# Side-chain changes in a nanobody facing an acidic strand

An exposed β-strand rich in glutamate poses a mixed chemical problem. Its backbone offers hydrogen bonds, its carboxylates are costly to remove from water, and its nonpolar side chains lie close among the charges. Such a strand formed the site on this target, a gamma-butyrobetaine hydroxylase-like N-terminal domain-containing protein from unclassified Chloroflexota. All structures and effects on binding were computed with a model, and none was measured.

Target sequence: MEPEEIEVDRPKAEIRIKWNDGHAGYTELSTLRWNCPCAACKGEMGQPGRLAFINRLNPEETRLSRLEAVGLYALKPVWEDGHETGLYTYEHLRDLCQCEECMAAKPGKFKNRRLVG

Starting nanobody: QVQLVETGGGLVQAGGSLRLSCAASGRTSNIYSMAWFRQAPGTEREFVALIKRDGSTEYADSVKGRFVISRDNDKNMAYLQMNSLKSEDTAIYYCGASRLLIIDSGGGPVYFSYWGQGTQVTVSS

This is the structural model for those sequences.
Amino acid sequence: MEPEEIEVDRPKAEIRIKWNDGHAGYTELSTLRWNCPCAACKGEMGQPGRLAFINRLNPEETRLSRLEAVGLYALKPVWEDGHETGLYTYEHLRDLCQCEECMAAKPGKFKNRRLVG
Amino acid sequence: QVQLVETGGGLVQAGGSLRLSCAASGRTSNIYSMAWFRQAPGTEREFVALIKRDGSTEYADSVKGRFVISRDNDKNMAYLQMNSLKSEDTAIYYCGASRLLIIDSGGGPVYFSYWGQGTQVTVSS
């Protein structure tokens, strides 16, 4: 499945996504940053990344400068702190959906990783 | 792979009308949105209008009320009806199409996958 429309909603600090299977949902920008898949943030080869050692993000780490499409398979957020190394596959983006239906299917998934400030 | 061809450009007097067409060919089954952008000499390409698969539309403030975008999904065509033309509408008009529409709440559409080569519109006084 693939997204058809993505809106960066800056007042609400979220991306809203309409999918080609008819699903419509959203992911908060803070959730997106807390789940950055890049090696520096998530870690690699069994080693933890930066996000394993912090419990709070700075506000500029959760504000987008822009959102880029990469090929036909991923999005690249470019954040106001200059970070742009995370490539979010469409499968990963779907897994990060925070709509009521998706949250009910994944209880507990987003606990304790939403602090900003 | 999608190819886009614009037609219908030309010379028109201020206050007149012109209709642009954009034909999409190739692997068109997944096109979600089609759009028109324009570029005058010495300026950046600017958004004019877009239309989604369901027929909903968005317009730049500078053309709202004067231009009407439409599409024929069966023929993979988009049209731009331009009325009450002004000299400031003089530009090369580009058709865009995308499987994925990305919209920024502060700046409008920010991504299109495919572009045509453009058609010139010249509005004379």

Numbering ran sequentially along each chain, without an antibody numbering scheme. In the starting model, the binder's CDR3 paired backbone to backbone with target E4, I6 and V8, while CDR1 and CDR2 met target E4 and E5. Each round changed binder residues in the incumbent, the best design up to that point, and was compared with it.

## Round 1: L101->D and Y111->A

The CDR3 changes L101->D and Y111->A were predicted to weaken binding greatly. L101 had paired with the backbone of target E4 and I6 and rested against E5, while Y111 had touched target A69. The variant could not be placed reliably, so its contacts were unknown. A carboxylate beside E5 may have been repelled, and alanine offered little surface to replace the ring. The starting design remained the incumbent.

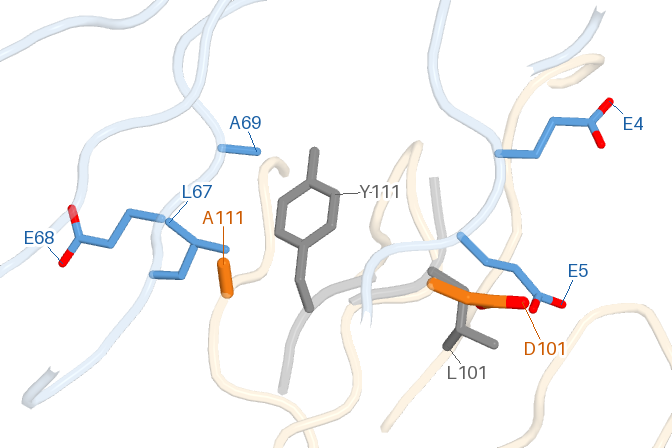
L101->D and Y111->A near target E4, E5 and A69, with old side chains gray, new ones orange and target residues blue. Throughout, dashed lines are the polar contacts of just the one model drawn; a bond that most other predictions lack is treated as absent in the text.

## Round 2: R99->N and L100->N

Computed binding went down with R99->N and L100->N in CDR3. R99 had formed a salt bridge with target E2, whereas N99 only grazed P3 and L72. L100 had lain against target P3, E4, E5 and I6; N100 kept E4 and I6 and hydrogen-bonded to Y90. Binder I102 gained contact with I6, but L101 lost its side-chain contact with E5 and Y111 left A69. An amide probably suited the largely nonpolar patch around position 100 poorly. Neither change was kept.

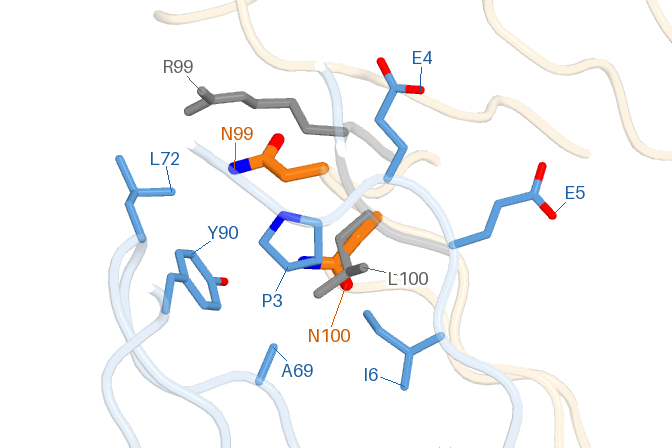
R99->N and L100->N beside target P3, I6, L72 and Y90.

## Round 3: Y32->W and K52->Y

With Y32->W in CDR1 and K52->Y in CDR2, the nanobody was predicted to bind far more weakly. Y32 had touched target E4 and E5 and hydrogen-bonded to E5, which also formed a salt bridge with K52. No dependable complex emerged. Removing both the original hydroxyl and the positive charge may have left E5 poorly partnered among bulky rings. The incumbent stood.

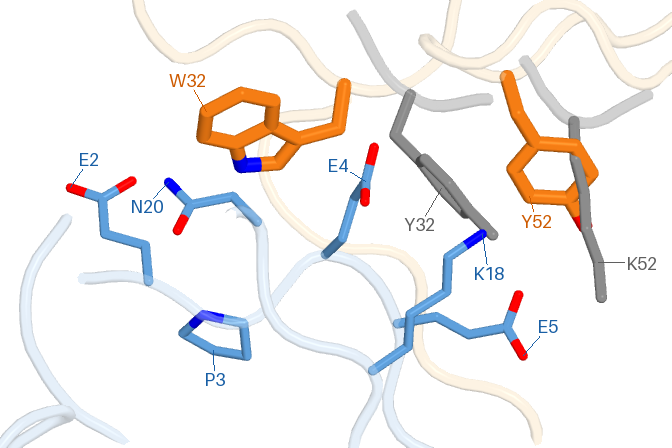
Y32->W and K52->Y near target E4, E5 and K18.

## Round 4: Y32->K and L101->V

Y32->K and L101->V lowered computed binding sharply. K32 formed a salt bridge with target E4, but binder R53 lost its own, so the lysine apparently just replaced an existing partner. The tyrosine's hydrogen bond to target E5 disappeared. V101 preserved the backbone pairing but no longer reached E5. Reduced coverage of that glutamate was a plausible cause, and the pair was discarded.

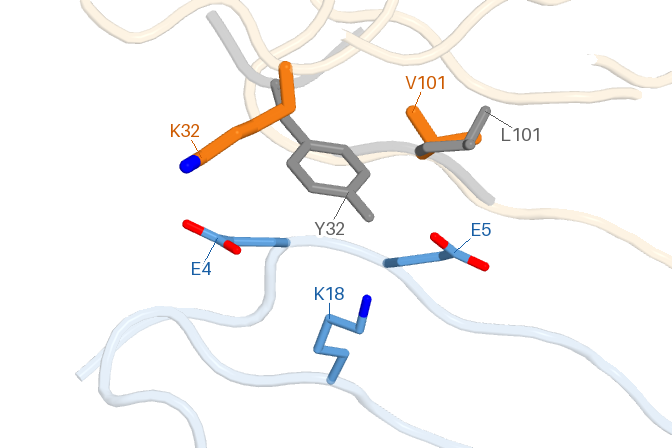
Y32->K and L101->V with target E4, E5 and K18.

## Round 5: L100->Q and Y111->V

A large fall in predicted binding followed L100->Q and Y111->V. The model gave no trustworthy arrangement to compare with the old contacts, those of L100 with target P3 through I6 and of Y111 with A69. Glutamine added polarity where leucine had covered nonpolar surface, and valine lacked tyrosine's reach. Either could have contributed, and the incumbent was retained.

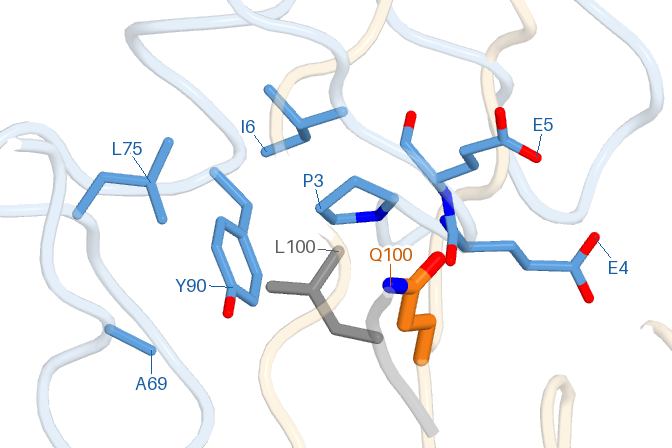
L100->Q, with the variant overlaid on the earlier design's pose, near target P3, I6 and Y90.

## Round 6: L101->T and D104->W

The CDR3 pair L101->T and D104->W was predicted to weaken binding. T101 kept the backbone hydrogen bonds but lost contact with target E5. W104 spread over target V8, R10, L64, S65 and R66, giving up the salt bridge that D104 had made with R10. The broader surface apparently did not compensate for these losses, so neither change was carried forward.

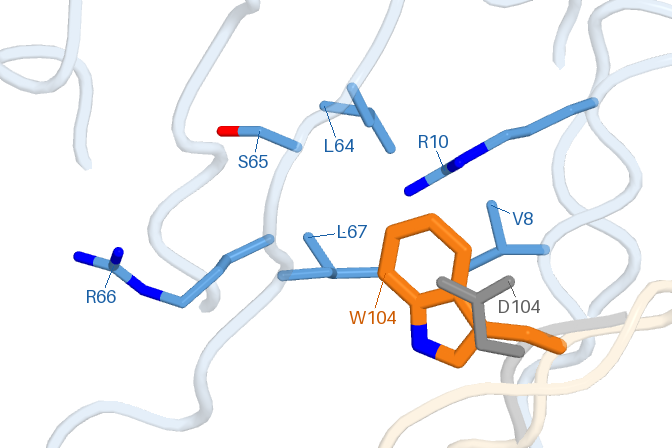
D104->W among target V8, R10, L64, S65 and R66.

## Round 7: Y32->F and L100->K

Computed binding dropped steeply on introducing Y32->F and L100->K. Phenylalanine lacked the hydroxyl with which Y32 could hydrogen-bond to target E5, and lysine brought a charge where leucine had met target P3 and I6. The binder's placement was too uncertain to test either explanation against new contacts. The starting design stayed the incumbent.

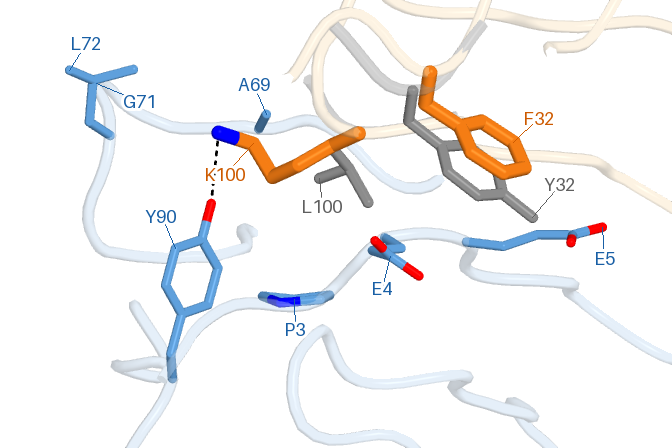
Y32->F and L100->K near target P3, E4, E5 and Y90.

## Round 8: R99->K and L100->Y

The variant carrying R99->K and L100->Y was predicted to bind more weakly. K99 preserved the salt bridge with target E2. Y100 retained target P3, E4 and I6, lost E5, and added contact and a hydrogen bond with Y90, while binder I102 gained I6. These contacts did not explain the decline, although a rigid ring may have fitted less comfortably than leucine. The pair was dropped.

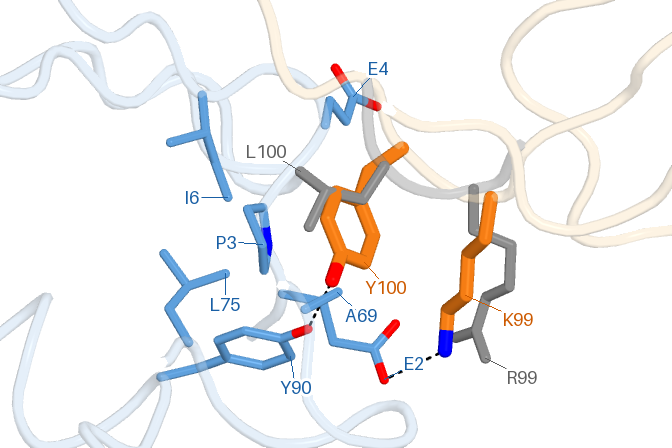
R99->K and L100->Y with target E2, P3, I6 and Y90.

## Round 9: L100->I and I103->T

Together, L100->I and I103->T in CDR3 were predicted to strengthen binding. I100 kept target P3 and I6, reached Y90, and withdrew from E4 and E5, concentrating its hydrocarbon on less polar neighbors. T103 made the same backbone hydrogen bonds to target I6 and V8 as isoleucine had. Both new residues were β-branched, a shape that suits an extended strand. Better nonpolar fit was a plausible explanation, but neither change was isolated. This variant became the incumbent.

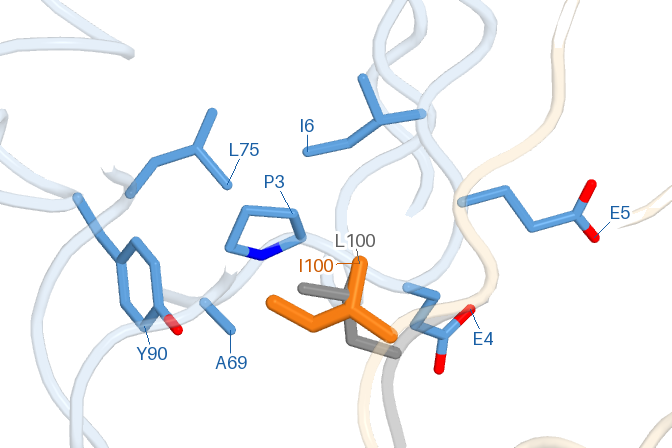
L100->I among target P3, E4, E5, I6 and Y90.

## Round 10: I100->F and D104->N

I100->F combined with D104->N sent computed binding far down. F100 still met target P3 and I6, but traded Y90 for E4, A69 and L75. N104, lacking aspartate's charge, lost the salt bridge with target R10 and only brushed E7, V8 and R10. Binder S105 also lost its hydrogen bond to the R10 backbone. A loosened end of the paired strand, a poorly fitting ring, or both could have been responsible. The round 9 design was retained.

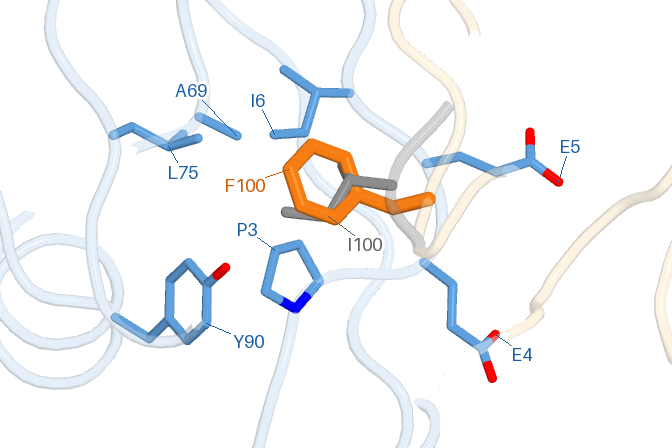
I100->F near target P3, I6, A69, L75 and Y90.

## Round 11: L101->Y and Y111->F

Binding was predicted to weaken with L101->Y and Y111->F. Y101 reproduced leucine's backbone pairing and its contact with target E5. In the incumbent, Y111 lay against target E68 and A69 and hydrogen-bonded to the A69 backbone; F111 kept the contacts without that bond. The missing hydroxyl may have mattered, even though binder G106 gained a backbone hydrogen bond to target E7. Neither change was adopted.

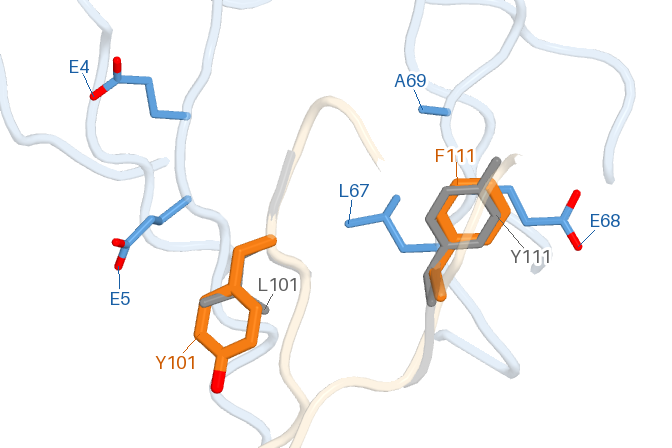
L101->Y and Y111->F beside target E5, E68 and A69.

## Round 12: N30->G and V110->I

Computed binding went up with N30->G in CDR1 and V110->I in CDR3. Neither original residue had touched the target consistently. G30 remained uninvolved, and I110 made only glancing contact with target V8. The contacts therefore offered little explanation, though an indirect effect on loop shape was possible. Both changes were carried into the new incumbent.

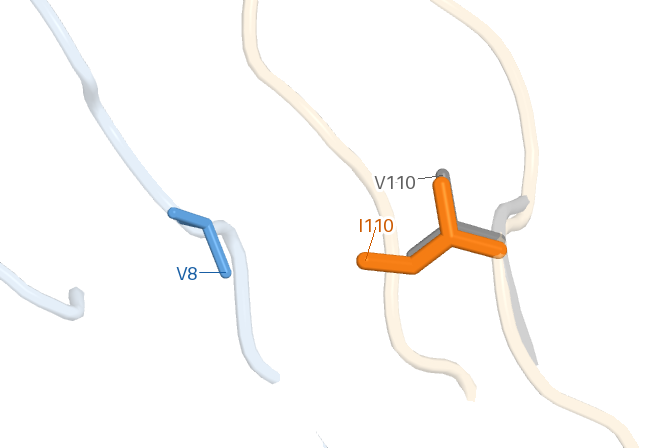
V110->I near target V8.

## Round 13: R99->V and T103->D

Much weaker binding was predicted for R99->V with T103->D. V99 preserved the contact with target L72 that R99 made in the incumbent, but lost the salt bridge with E2. D103 kept the backbone pairing with target I6 and V8. However, it brought a negative charge near target E7, and aspartate generally favors strands less than threonine does, either of which could have been costly. The incumbent was unchanged.

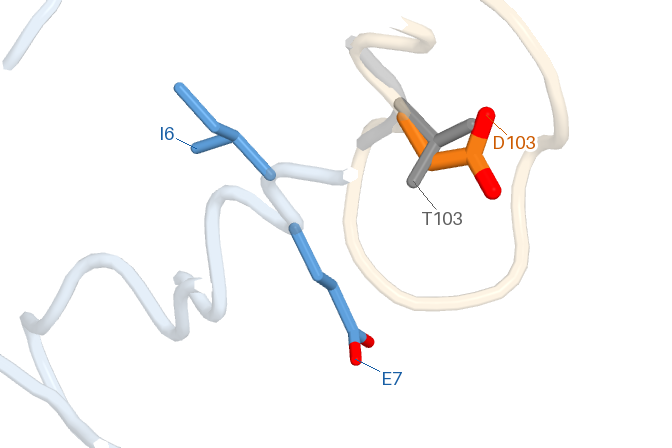
T103->D beside target I6 and E7.

## Round 14: L101->R and T103->I

L101->R and T103->I were predicted to weaken binding severely. Both positions had supplied backbone hydrogen bonds to the target strand, and the variant yielded no reliable complex. Because isoleucine had occupied position 103 in the well-placed starting design, arginine was the likelier cause, despite its charge complementing target E4 and E5. The pair was set aside.

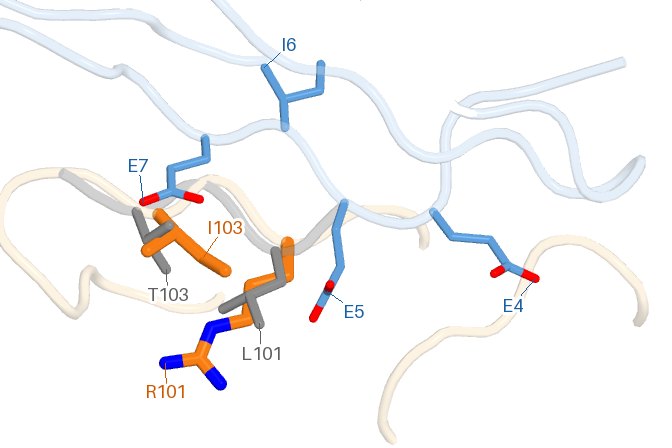
L101->R and T103->I along target E4, E5, I6 and E7.

## Round 15: R99->E and T103->I

R99->E and T103->I left computed binding essentially unchanged. E99 lost the salt bridge with target E2 but still touched L72. I103 maintained the backbone pairing and added contact with target E7, while binder I102 gained I6 and S105 lost D9. Unless gains masked its loss, the E2 salt bridge was dispensable, which pointed toward D103 as the main problem in round 13. The incumbent was kept.

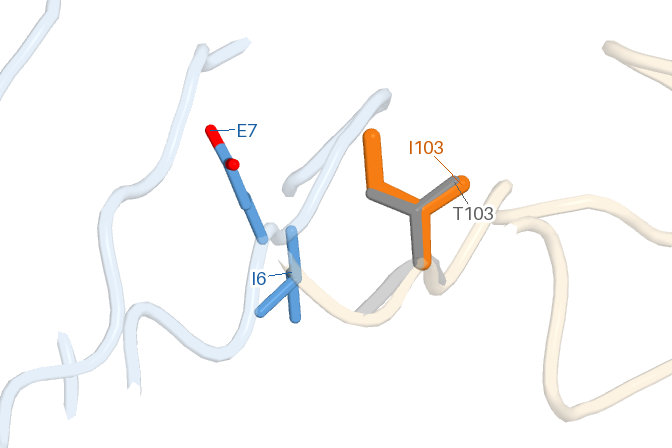
T103->I next to target I6 and E7.

## The resulting design

The round 12 design was the best overall, carrying N30->G, L100->I, I103->T and V110->I. It was predicted to bind far more tightly than the starting nanobody, and its interface was modelled with confidence.

Final nanobody: QVQLVETGGGLVQAGGSLRLSCAASGRTSGIYSMAWFRQAPGTEREFVALIKRDGSTEYADSVKGRFVISRDNDKNMAYLQMNSLKSEDTAIYYCGASRILITDSGGGPIYFSYWGQGTQVTVSS

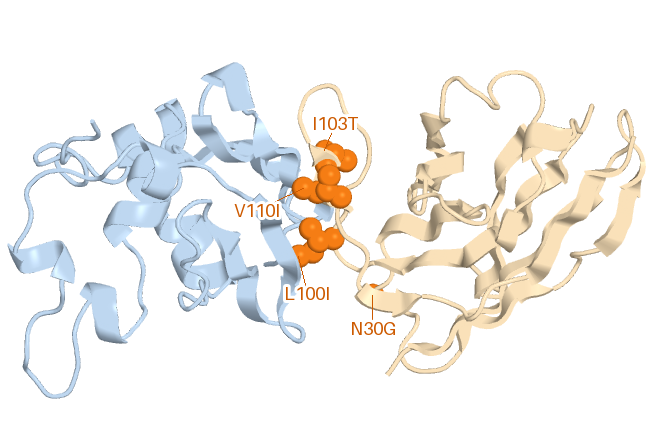
The whole final complex, with the target pale blue, the binder pale orange and side chains differing from the start as orange spheres.

## What the predictions favored

The predictions favored a CDR3 that paired with the backbone of target E4, I6 and V8 through binder positions 101, 103 and 105. Pairing alone was insufficient, since several variants kept it and still lost computed binding. Because changes always came in pairs, the side-chain preferences remained inferences.

Position 100 was best served by a branched aliphatic residue, with isoleucine against target P3, I6 and Y90. Position 101 favored leucine against target E5, and position 103 accepted an uncharged β-branched residue, threonine or isoleucine. Around this core, the favored designs kept binder Y32 and K52 at target E5, R53 at E4, D104 at R10, and Y111 with its hydroxyl at the A69 backbone. Position 99 appeared more permissive, and G30 and I110 were favored together for unclear reasons.

The predictions argued against polar or aromatic residues at 100, replacing leucine at 101, aspartate at 103, and giving up the tyrosines at 32 and 111 or the charges at 52 and 104. Despite the site's acidity, every variant that added positive charge was predicted to bind much more weakly.